User: A tryptophan lies beside a proline-rich loop at this site on a bacterial nucleoside kinase. What suits a 93-residue minibinder to that surface?

Target: MFADDKEGVVCKVGKRNYLIDGVSGVGKTSVATELGKLGYQAIHGDRELKYRGDPETGEPVTPDTNPPTAKWLSEHQIWDIGKVKSYISNKDFEITFFCGGTRNYHKFVDLLDGIFILDVDQETMMKRIDERVAIDPTDFGATVEERELILDLHTTKQDIPKNGVIIDARQSLEEVVKSILRYTKN

Starting binder: MSRLEELAEKAYELSSSGKYLGGADKILFFIAYALKLIEEGDEEKAYEVLREILEKLEIAAEFLEKEAEKSGEDFSEAEETLREIIEEVKKSQ

Modelled complex:
């Protein structure tokens, strides 16, 4: 906003860092791609940050069942905190968006300026999951166990931050991105 | 190092590489349990657990083959690793 009329007082706007998370299948990757096209640093968490580890210690983990359960996979999807901090400290960008889900967000949430949660109703979510799995039969949601977990997580929200700004992801990609950007200006 | 151990280590590295592989990265990660068993000295059980997910390994390899043809991107390292593990597991029966 405009500078204060008082002499010598200019509120410095520092770099801002946001998390964009949401329910399964909601379009986090498409939002990240669009933000990147608009010139923002958009970090695809599943591609750049994700590994299987203990959410409290960060230690890499190996499953104790074969195959791992859907619940185990969900609970041990975490981000490399060192990389997160590296992006946050990089002043070449005025705004950075971290896009995706992670079970260790509590390790860096205090470094964020805001959290956005992309949401849709269960019927819409499951339709989008069906479309995703039709393209990639290896994707998460291809099995009954995985679908049951996805439904449970939609109800409980145990896999996403509790205090984020809810964005209705039934809107077009353009409207979702506009909504996010509107909040970053306020 | 056994052939299976070499392949399992490669699969684990690929599952964590950050390269986009679709859902195949999840399937490559399933091999981590077998790798743990090999490192603990129980390679025979590692073959058994890989047999239990053999169909999943085949589906992932097929997906990567089709995706490479469609996109023109190079998925050959991940596809080859999966196919070699599948061959090793089938040979062991």
């Amino acid at each position: 906003m405009f500078a204060d009329d008082k002499e010598g007082v200019v509120c410095k706007v520092g770099k801002r860092n946001y998390l964009i998370d949401g329910v399964s299948g909601v379009g986090k990757t498409s939002v990240a791609t669009e933000l990147g096209k608009l010139g923002y640093q958009a970090i695809h968490g599943d591609r750049e940050l994700k590994y299987r580890g203990d959410p409290e210690t960060g230690e890499p983990v190996t499953p104790d069942t074969n195959p791992p359960t859907a619940k185990w996979l969900s609970e041990h999807q975490i981000w490399d905190i060192g990389k997160v901090k590296s992006y946050i400290s990089n002043k070449d960008f005025e705004i950075t968006f971290f896009c995706g889900g992670t079970r260790n967000y509590h390790k860096f949430v205090d470094l964020l300026d805001g959290i956005f949660i992309l949401d849709v109703d269960q019927e819409t979510m499951m339709k989008r999951i069906d479309e995703r799995v039709a393209i990639d039969p290896t994707d998460f949601g291809a099995t009954v166990e995985e679908r049951e977990l996805i439904l449970d997580l939609h109800t409980t929200k145990q896999d996403i931050p509790k205090n984020g700004v809810i964005i209705d992801a039934r809107q077009s990609l353009e409207e979702v991105v506009k909504s996010i950007l509107r909040y970053t200006k306020n | 190092m056994s052939r299976l151990e070499e392949l399992a280590e490669k699969a684990y590295e690929l599952s964590s590489s950050g390269k986009y592989l679709g859902g195949a990265d999840k399937i490559l990660f399933f091999i981590a349990y077998a790798l743990k068993l090999i490192e603990e000295g129980d390679e025979e059980k590692a073959y058994e657990v890989l047999r239990e997910i053999l169909e999943k390994l085949e589906i992932a390899a097929e997906f990567l083959e089709k995706e490479a043809e469609k996109s023109g991107e190079d998925f050959s390292e991940a596809e080859e690793t999966l196919r070699e593990i599948i061959e090793e597991v089938k040979k062991s029966q």

Model: All structures and binding effects here are computed, and none has been tested experimentally.

User: What does G18E/I53F do to the binder?

Model: Predicted binding is sharply reduced. Originally, loop residue Gly18 grazes target Arg47, and Ile53 in helix 3 rests on target Pro67. The variant has no reliable placement, so its contacts are unknown.

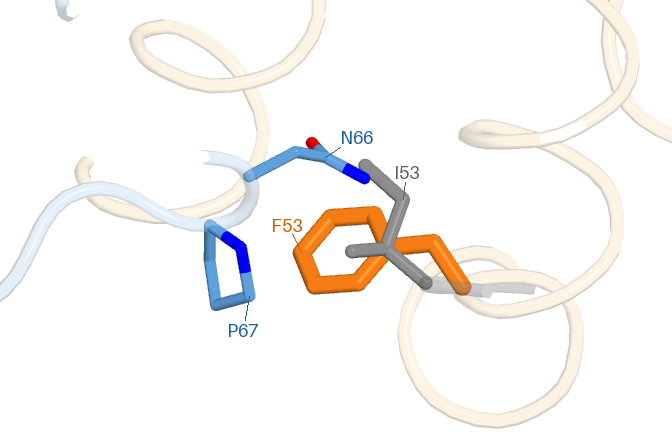
I53F overlaid on the earlier pose near target Asn66 and Pro67, with the old side chain gray, the new orange and target residues blue. Here and below, any dashes link polar atoms that lie close in one sampled model; the text goes by what most predictions agree on, which may be fewer bonds.

User: And G18N/E55P?

Model: This also greatly reduces predicted binding, leaving no dependable pose. Binder Glu55 has no steady target contact, but proline could disrupt helix 3. Losing the flexible Gly18 might contribute in both variants.

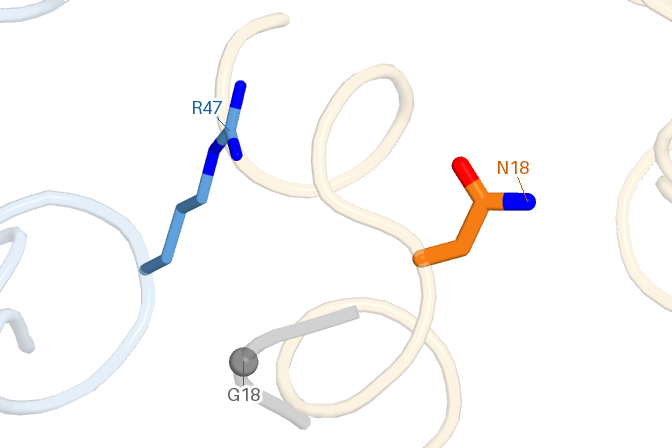
G18N overlaid on the earlier pose beside target Arg47.

User: What about F29L/F30I, in helix 2?

Model: Predicted binding is much reduced. Phe29 ordinarily nestles against target Arg52, Pro63, Trp72 and Leu73, while Phe30 covers Pro67, Pro68 and Leu73. The new arrangement is uncertain, but smaller aliphatic groups may match those prolines less well than flat rings.

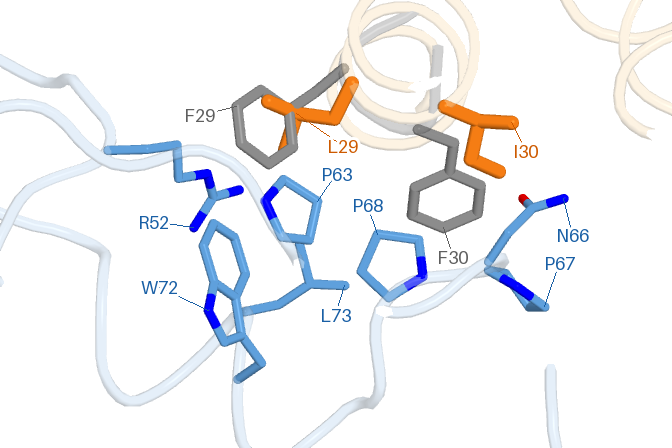
F29L/F30I among target Pro63, Pro67, Trp72 and Leu73.

User: How does K26R/F30A fare?

Model: Predicted binding is strongly reduced, with no clear docking position. Lys26 in helix 2 forms a salt bridge with target Glu146 and hydrogen bonds to the Thr138 and Asp139 backbones. Arginine keeps the charge but changes the geometry, while alanine removes Phe30's ring; either could matter.

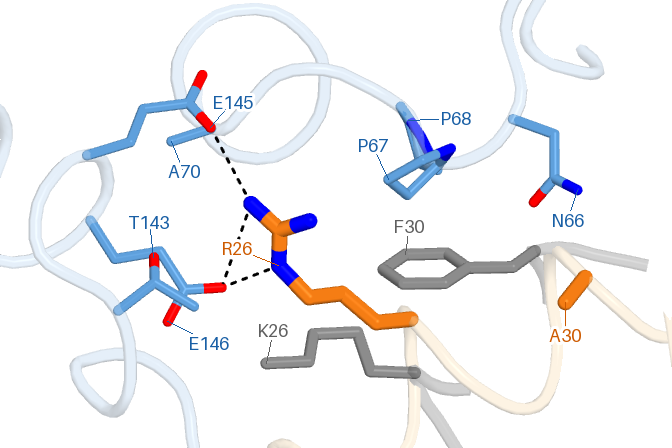
K26R/F30A near target Pro67, Pro68 and Glu146.

User: And F30L/L50F?

Model: The pair greatly reduces predicted binding and leaves the interface unresolved. Leucine may replace Phe30's packing poorly, or phenylalanine may crowd helix 3, where Leu50 only brushes target Asn66.

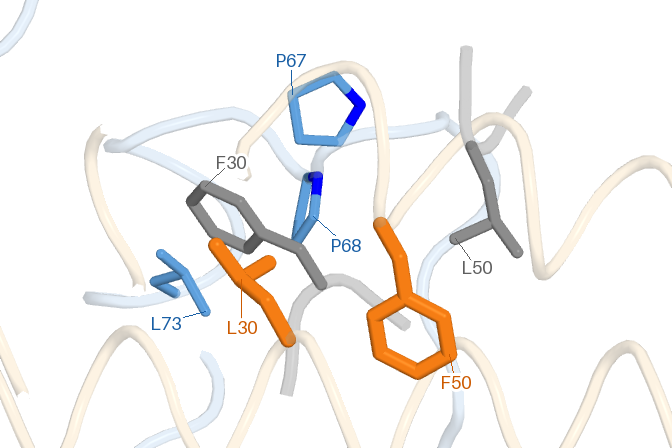
F30L/L50F with target Pro67, Pro68 and Leu73.

User: What happens with G23R/I27S?

Model: Predicted binding is severely reduced. In helix 2, Gly23's backbone hydrogen bonds to target Asp136 and Thr138, and Ile27 leans on Thr138. No trustworthy pose emerges; arginine may obstruct this close approach, and serine offers less packing surface.

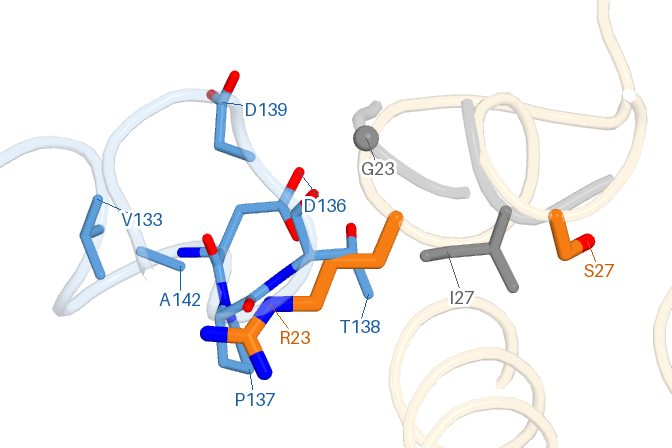
G23R/I27S overlaid on the earlier pose near target Asp136 and Thr138.

User: And E9K/I27L?

Model: Again predicted binding is greatly reduced, and placement is uncertain. Glu9 in helix 1 has no stable target partner. Reversing its charge might act indirectly, or leucine might fit target Thr138 less well than isoleucine.

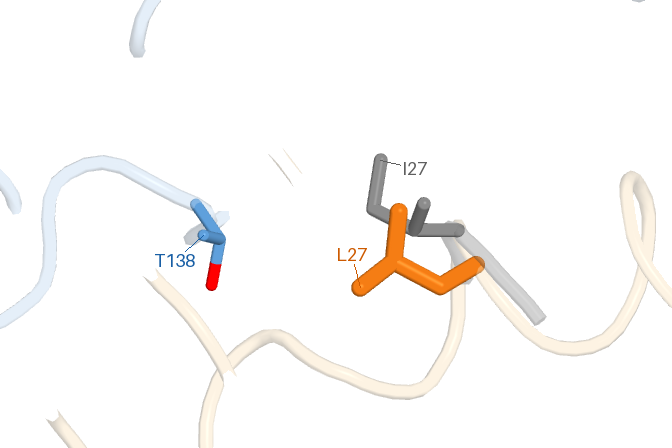
I27L beside target Thr138.

User: What comes of F30I/Y33F?

Model: Predicted binding is reduced by a wide margin. Tyr33 in helix 2 normally lies along target Pro63, Asp64 and Asn66. Its hydroxyl disappears together with Phe30's ring, so neither can be singled out, and the new contacts are unresolved.

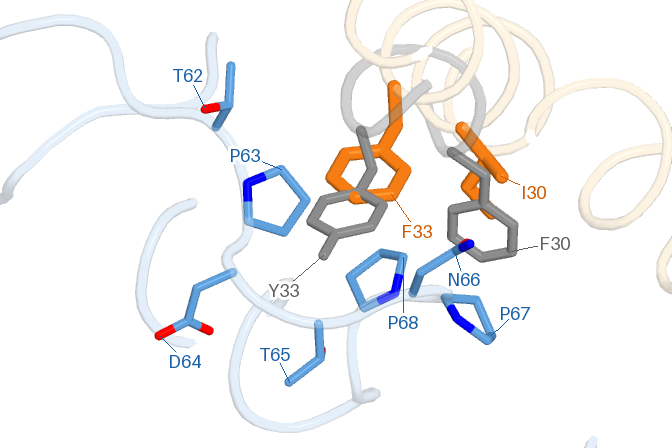
F30I/Y33F along the target loop from Thr62 to Pro68.

User: How about E52L/I53V, in helix 3?

Model: It sharply reduces predicted binding, yielding no convincing complex. Leucine's side chain cannot reproduce Glu52's hydrogen bond to target Asn66, and valine may fall short of Pro67, which Ile53 reaches.

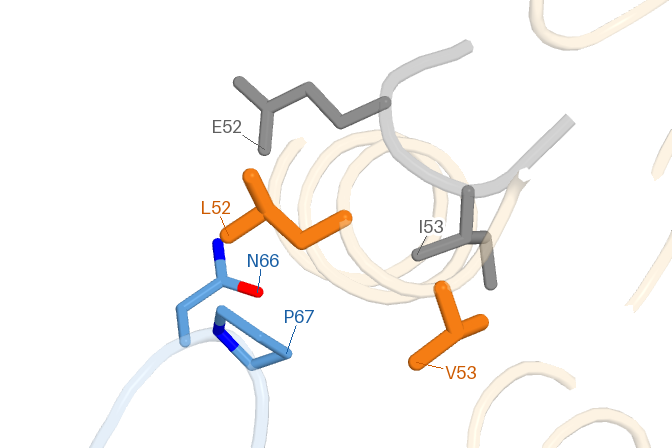
E52L/I53V beside target Asn66 and Pro67.

User: And F29R/V49F?

Model: Predicted binding is heavily reduced, without a settled pose. Arginine puts charge into Phe29's largely nonpolar surroundings. Added bulk could also disturb helix 3, where Val49 touches target Asn66 and hydrogen bonds to it through the backbone. The start remains the best design so far.

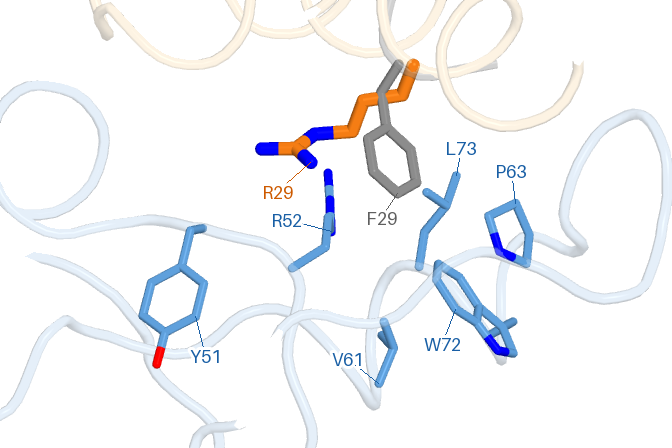
F29R overlaid on the earlier pose near target Arg52, Pro63 and Trp72.

User: What does L21P/E79L do?

Model: Predicted binding is improved, making this the best design so far. Loop residue Leu21 has no steady contact, and its proline replacement just grazes target Arg47. Position 79 in helix 4 has no lasting contact either way.

Elsewhere, binder Lys19 gains a backbone hydrogen bond to Arg47, binder Glu73 forms a salt bridge with it, and binder Ile59 meets target Thr138. Hydrogen bonds from binder Gly23 and Ala24 to Thr138, and from Lys26 to target Asp139, are lost. Proline may stiffen the loop favorably, though its effect is not isolated. Both mutations carry forward.

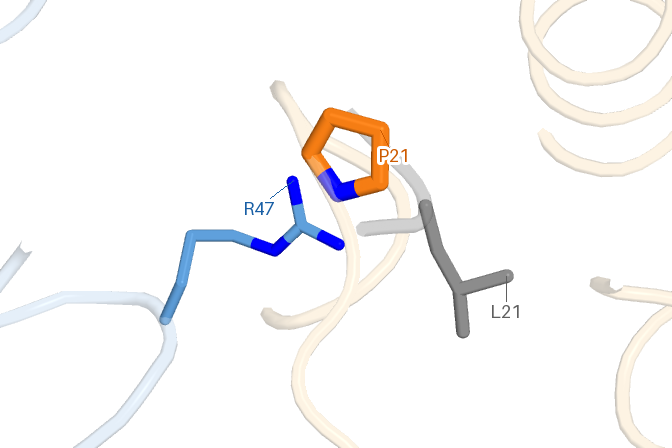
L21P beside target Arg47.

User: What about adding K26Q/E52L?

Model: That greatly reduces predicted binding, and the binder cannot be reliably placed. Neutral glutamine cannot keep Lys26's salt bridge to target Glu146, and leucine again removes the group that bonds to target Asn66.

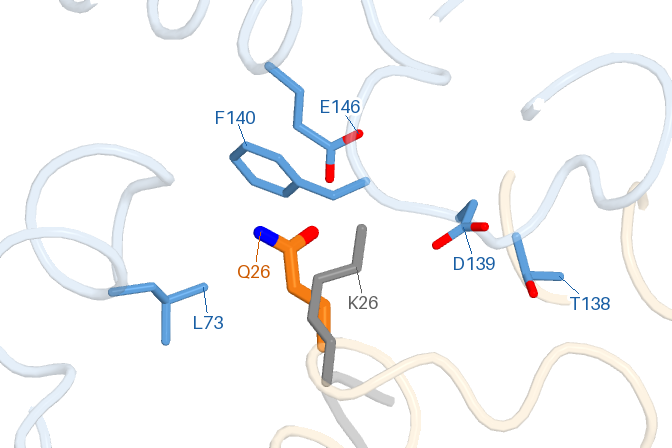
K26Q near target Leu73, Thr138 and Glu146.

User: And S16Q/K56F?

Model: Predicted binding is greatly improved. Ser16 in helix 1 scarcely reaches target Tyr51, whereas the longer glutamine lies against Tyr51 and Arg52 and hydrogen bonds to Arg52's backbone. Binder Tyr12 gains a hydrogen bond to target Val61's backbone, and Phe29 extends its packing to Val61 and Thr62.

In helix 3, Lys56 skims target Thr138, while Phe56 has no steady contact. Glutamine thus seems the likelier contributor, but the mutations are not separated. Both join the best design so far.

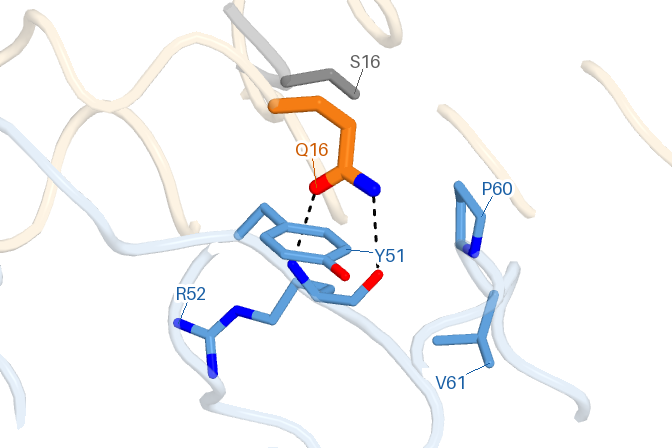
S16Q with target Tyr51, Arg52 and Val61.

User: What is the effect of G23I/V49A?

Model: Predicted binding is sharply reduced, and the binder's position becomes uncertain. Like arginine earlier, isoleucine may crowd the spot where Gly23's backbone bonds to target Asp136. Alanine also offers less surface than Val49 to rest against target Asn66.

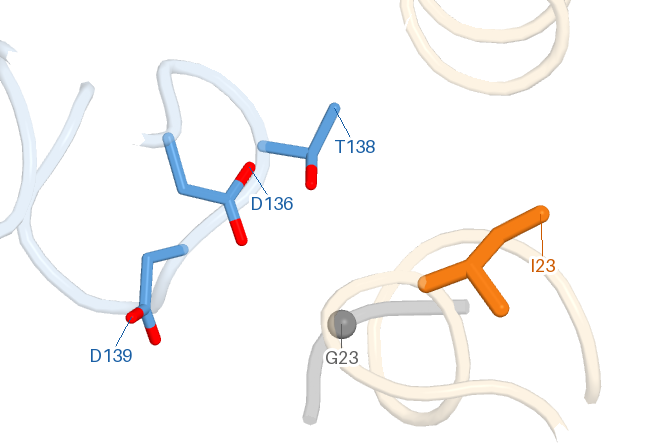
G23I near target Asp136, Thr138 and Asp139.

User: How does P21I/F29L compare?

Model: Predicted binding is much reduced. Ile21 meets target Asp46 and Arg47 more fully than proline does, but Leu29 retains only Arg52, giving up Trp72, Leu73 and the proline-rich loop. Binder Ala32 also loses target Thr62 and Pro63, and binder Lys36 loses its salt bridge to Asp64. This suggests that Phe29's ring helps seat helix 2.

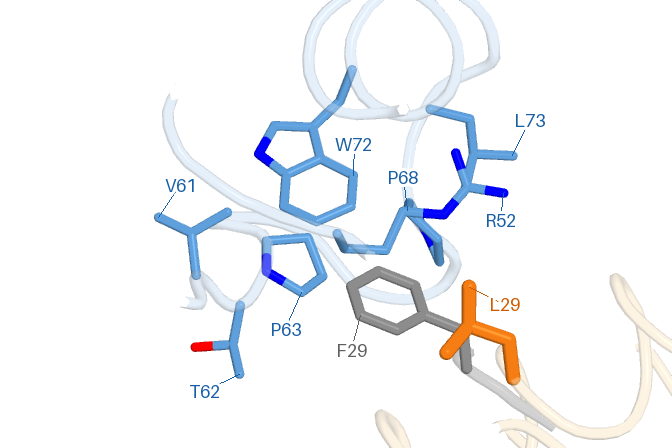
F29L among target Arg52, Pro63, Trp72 and Leu73.

User: And Q16S/K19I?

Model: These strongly reduce predicted binding, with no credible pose. Serine probably cannot reach target Arg52 as Gln16 does. Lys19 bonds to target Arg47 through its backbone, so isoleucine's role is unclear.

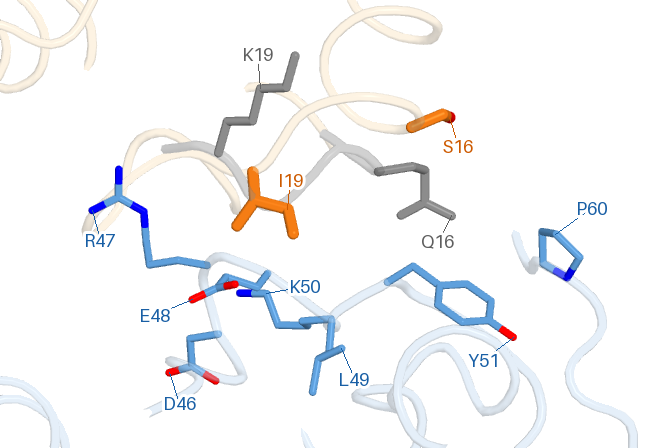
Q16S/K19I near target Arg47, Lys50 and Tyr51.

User: What about F30I/F75W?

Model: This variant's predicted binding is greatly reduced. Phe30 spans target Pro67 and Pro68, whereas isoleucine reaches only Pro68. Binder Phe29 also loses Pro68, and Glu52 loses its hydrogen bond to target Asn66, although binder Phe63 picks up target Ile135. Loop position 75 only brushes target Arg47 with either side chain, so the missing ring at position 30 seems the likelier cause.

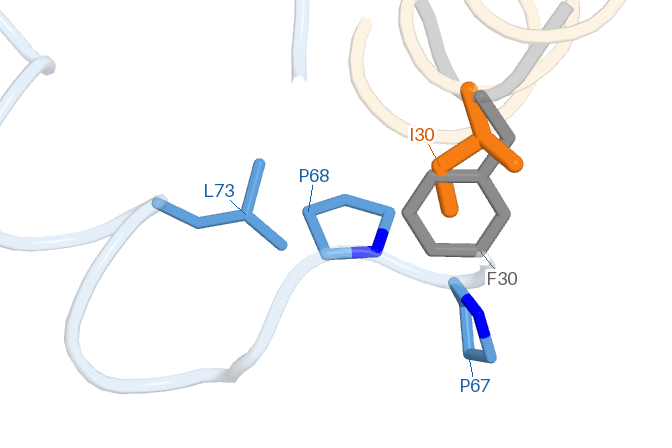
F30I beside target Pro67, Pro68 and Leu73.

User: Which design is best overall?

Model: It is the start with S16Q/L21P/K56F/E79L. Its predicted binding is greatly improved, and its interface is modeled with confidence.

Final binder: MSRLEELAEKAYELSQSGKYPGGADKILFFIAYALKLIEEGDEEKAYEVLREILEFLEIAAEFLEKEAEKSGEDFSEALETLREIIEEVKKSQ

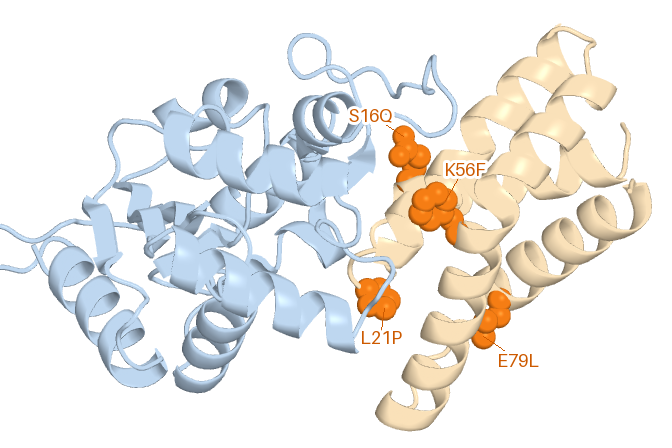
The whole final complex, with the target pale blue, the binder pale orange and side chains that differ from the start as orange spheres.

User: What does this target want from a binder?

Model: The predictions favor an aromatic face on helix 2, with Phe29, Phe30 and Tyr33 covering the target's proline-rich loop and Phe29 reaching Trp72 and Leu73. Complementary charges surround it: binder Asp25, Lys26, Lys36 and Glu73 pair with target Lys50, Glu146, Asp64 and Arg47, respectively.

They also favor a tiny Gly23 and a branched Ile27 near target Asp136 and Thr138, a compact Val49 and a polar Glu52 at target Asn66, a long polar Gln16 reaching target Arg52, and proline at binder position 21.

They argue against smaller aliphatic groups at 29 and 30, bulk at 23, and replacing Gly18, Lys26 or Glu52. Since every variant pairs two mutations, each preference at a single position remains an inference.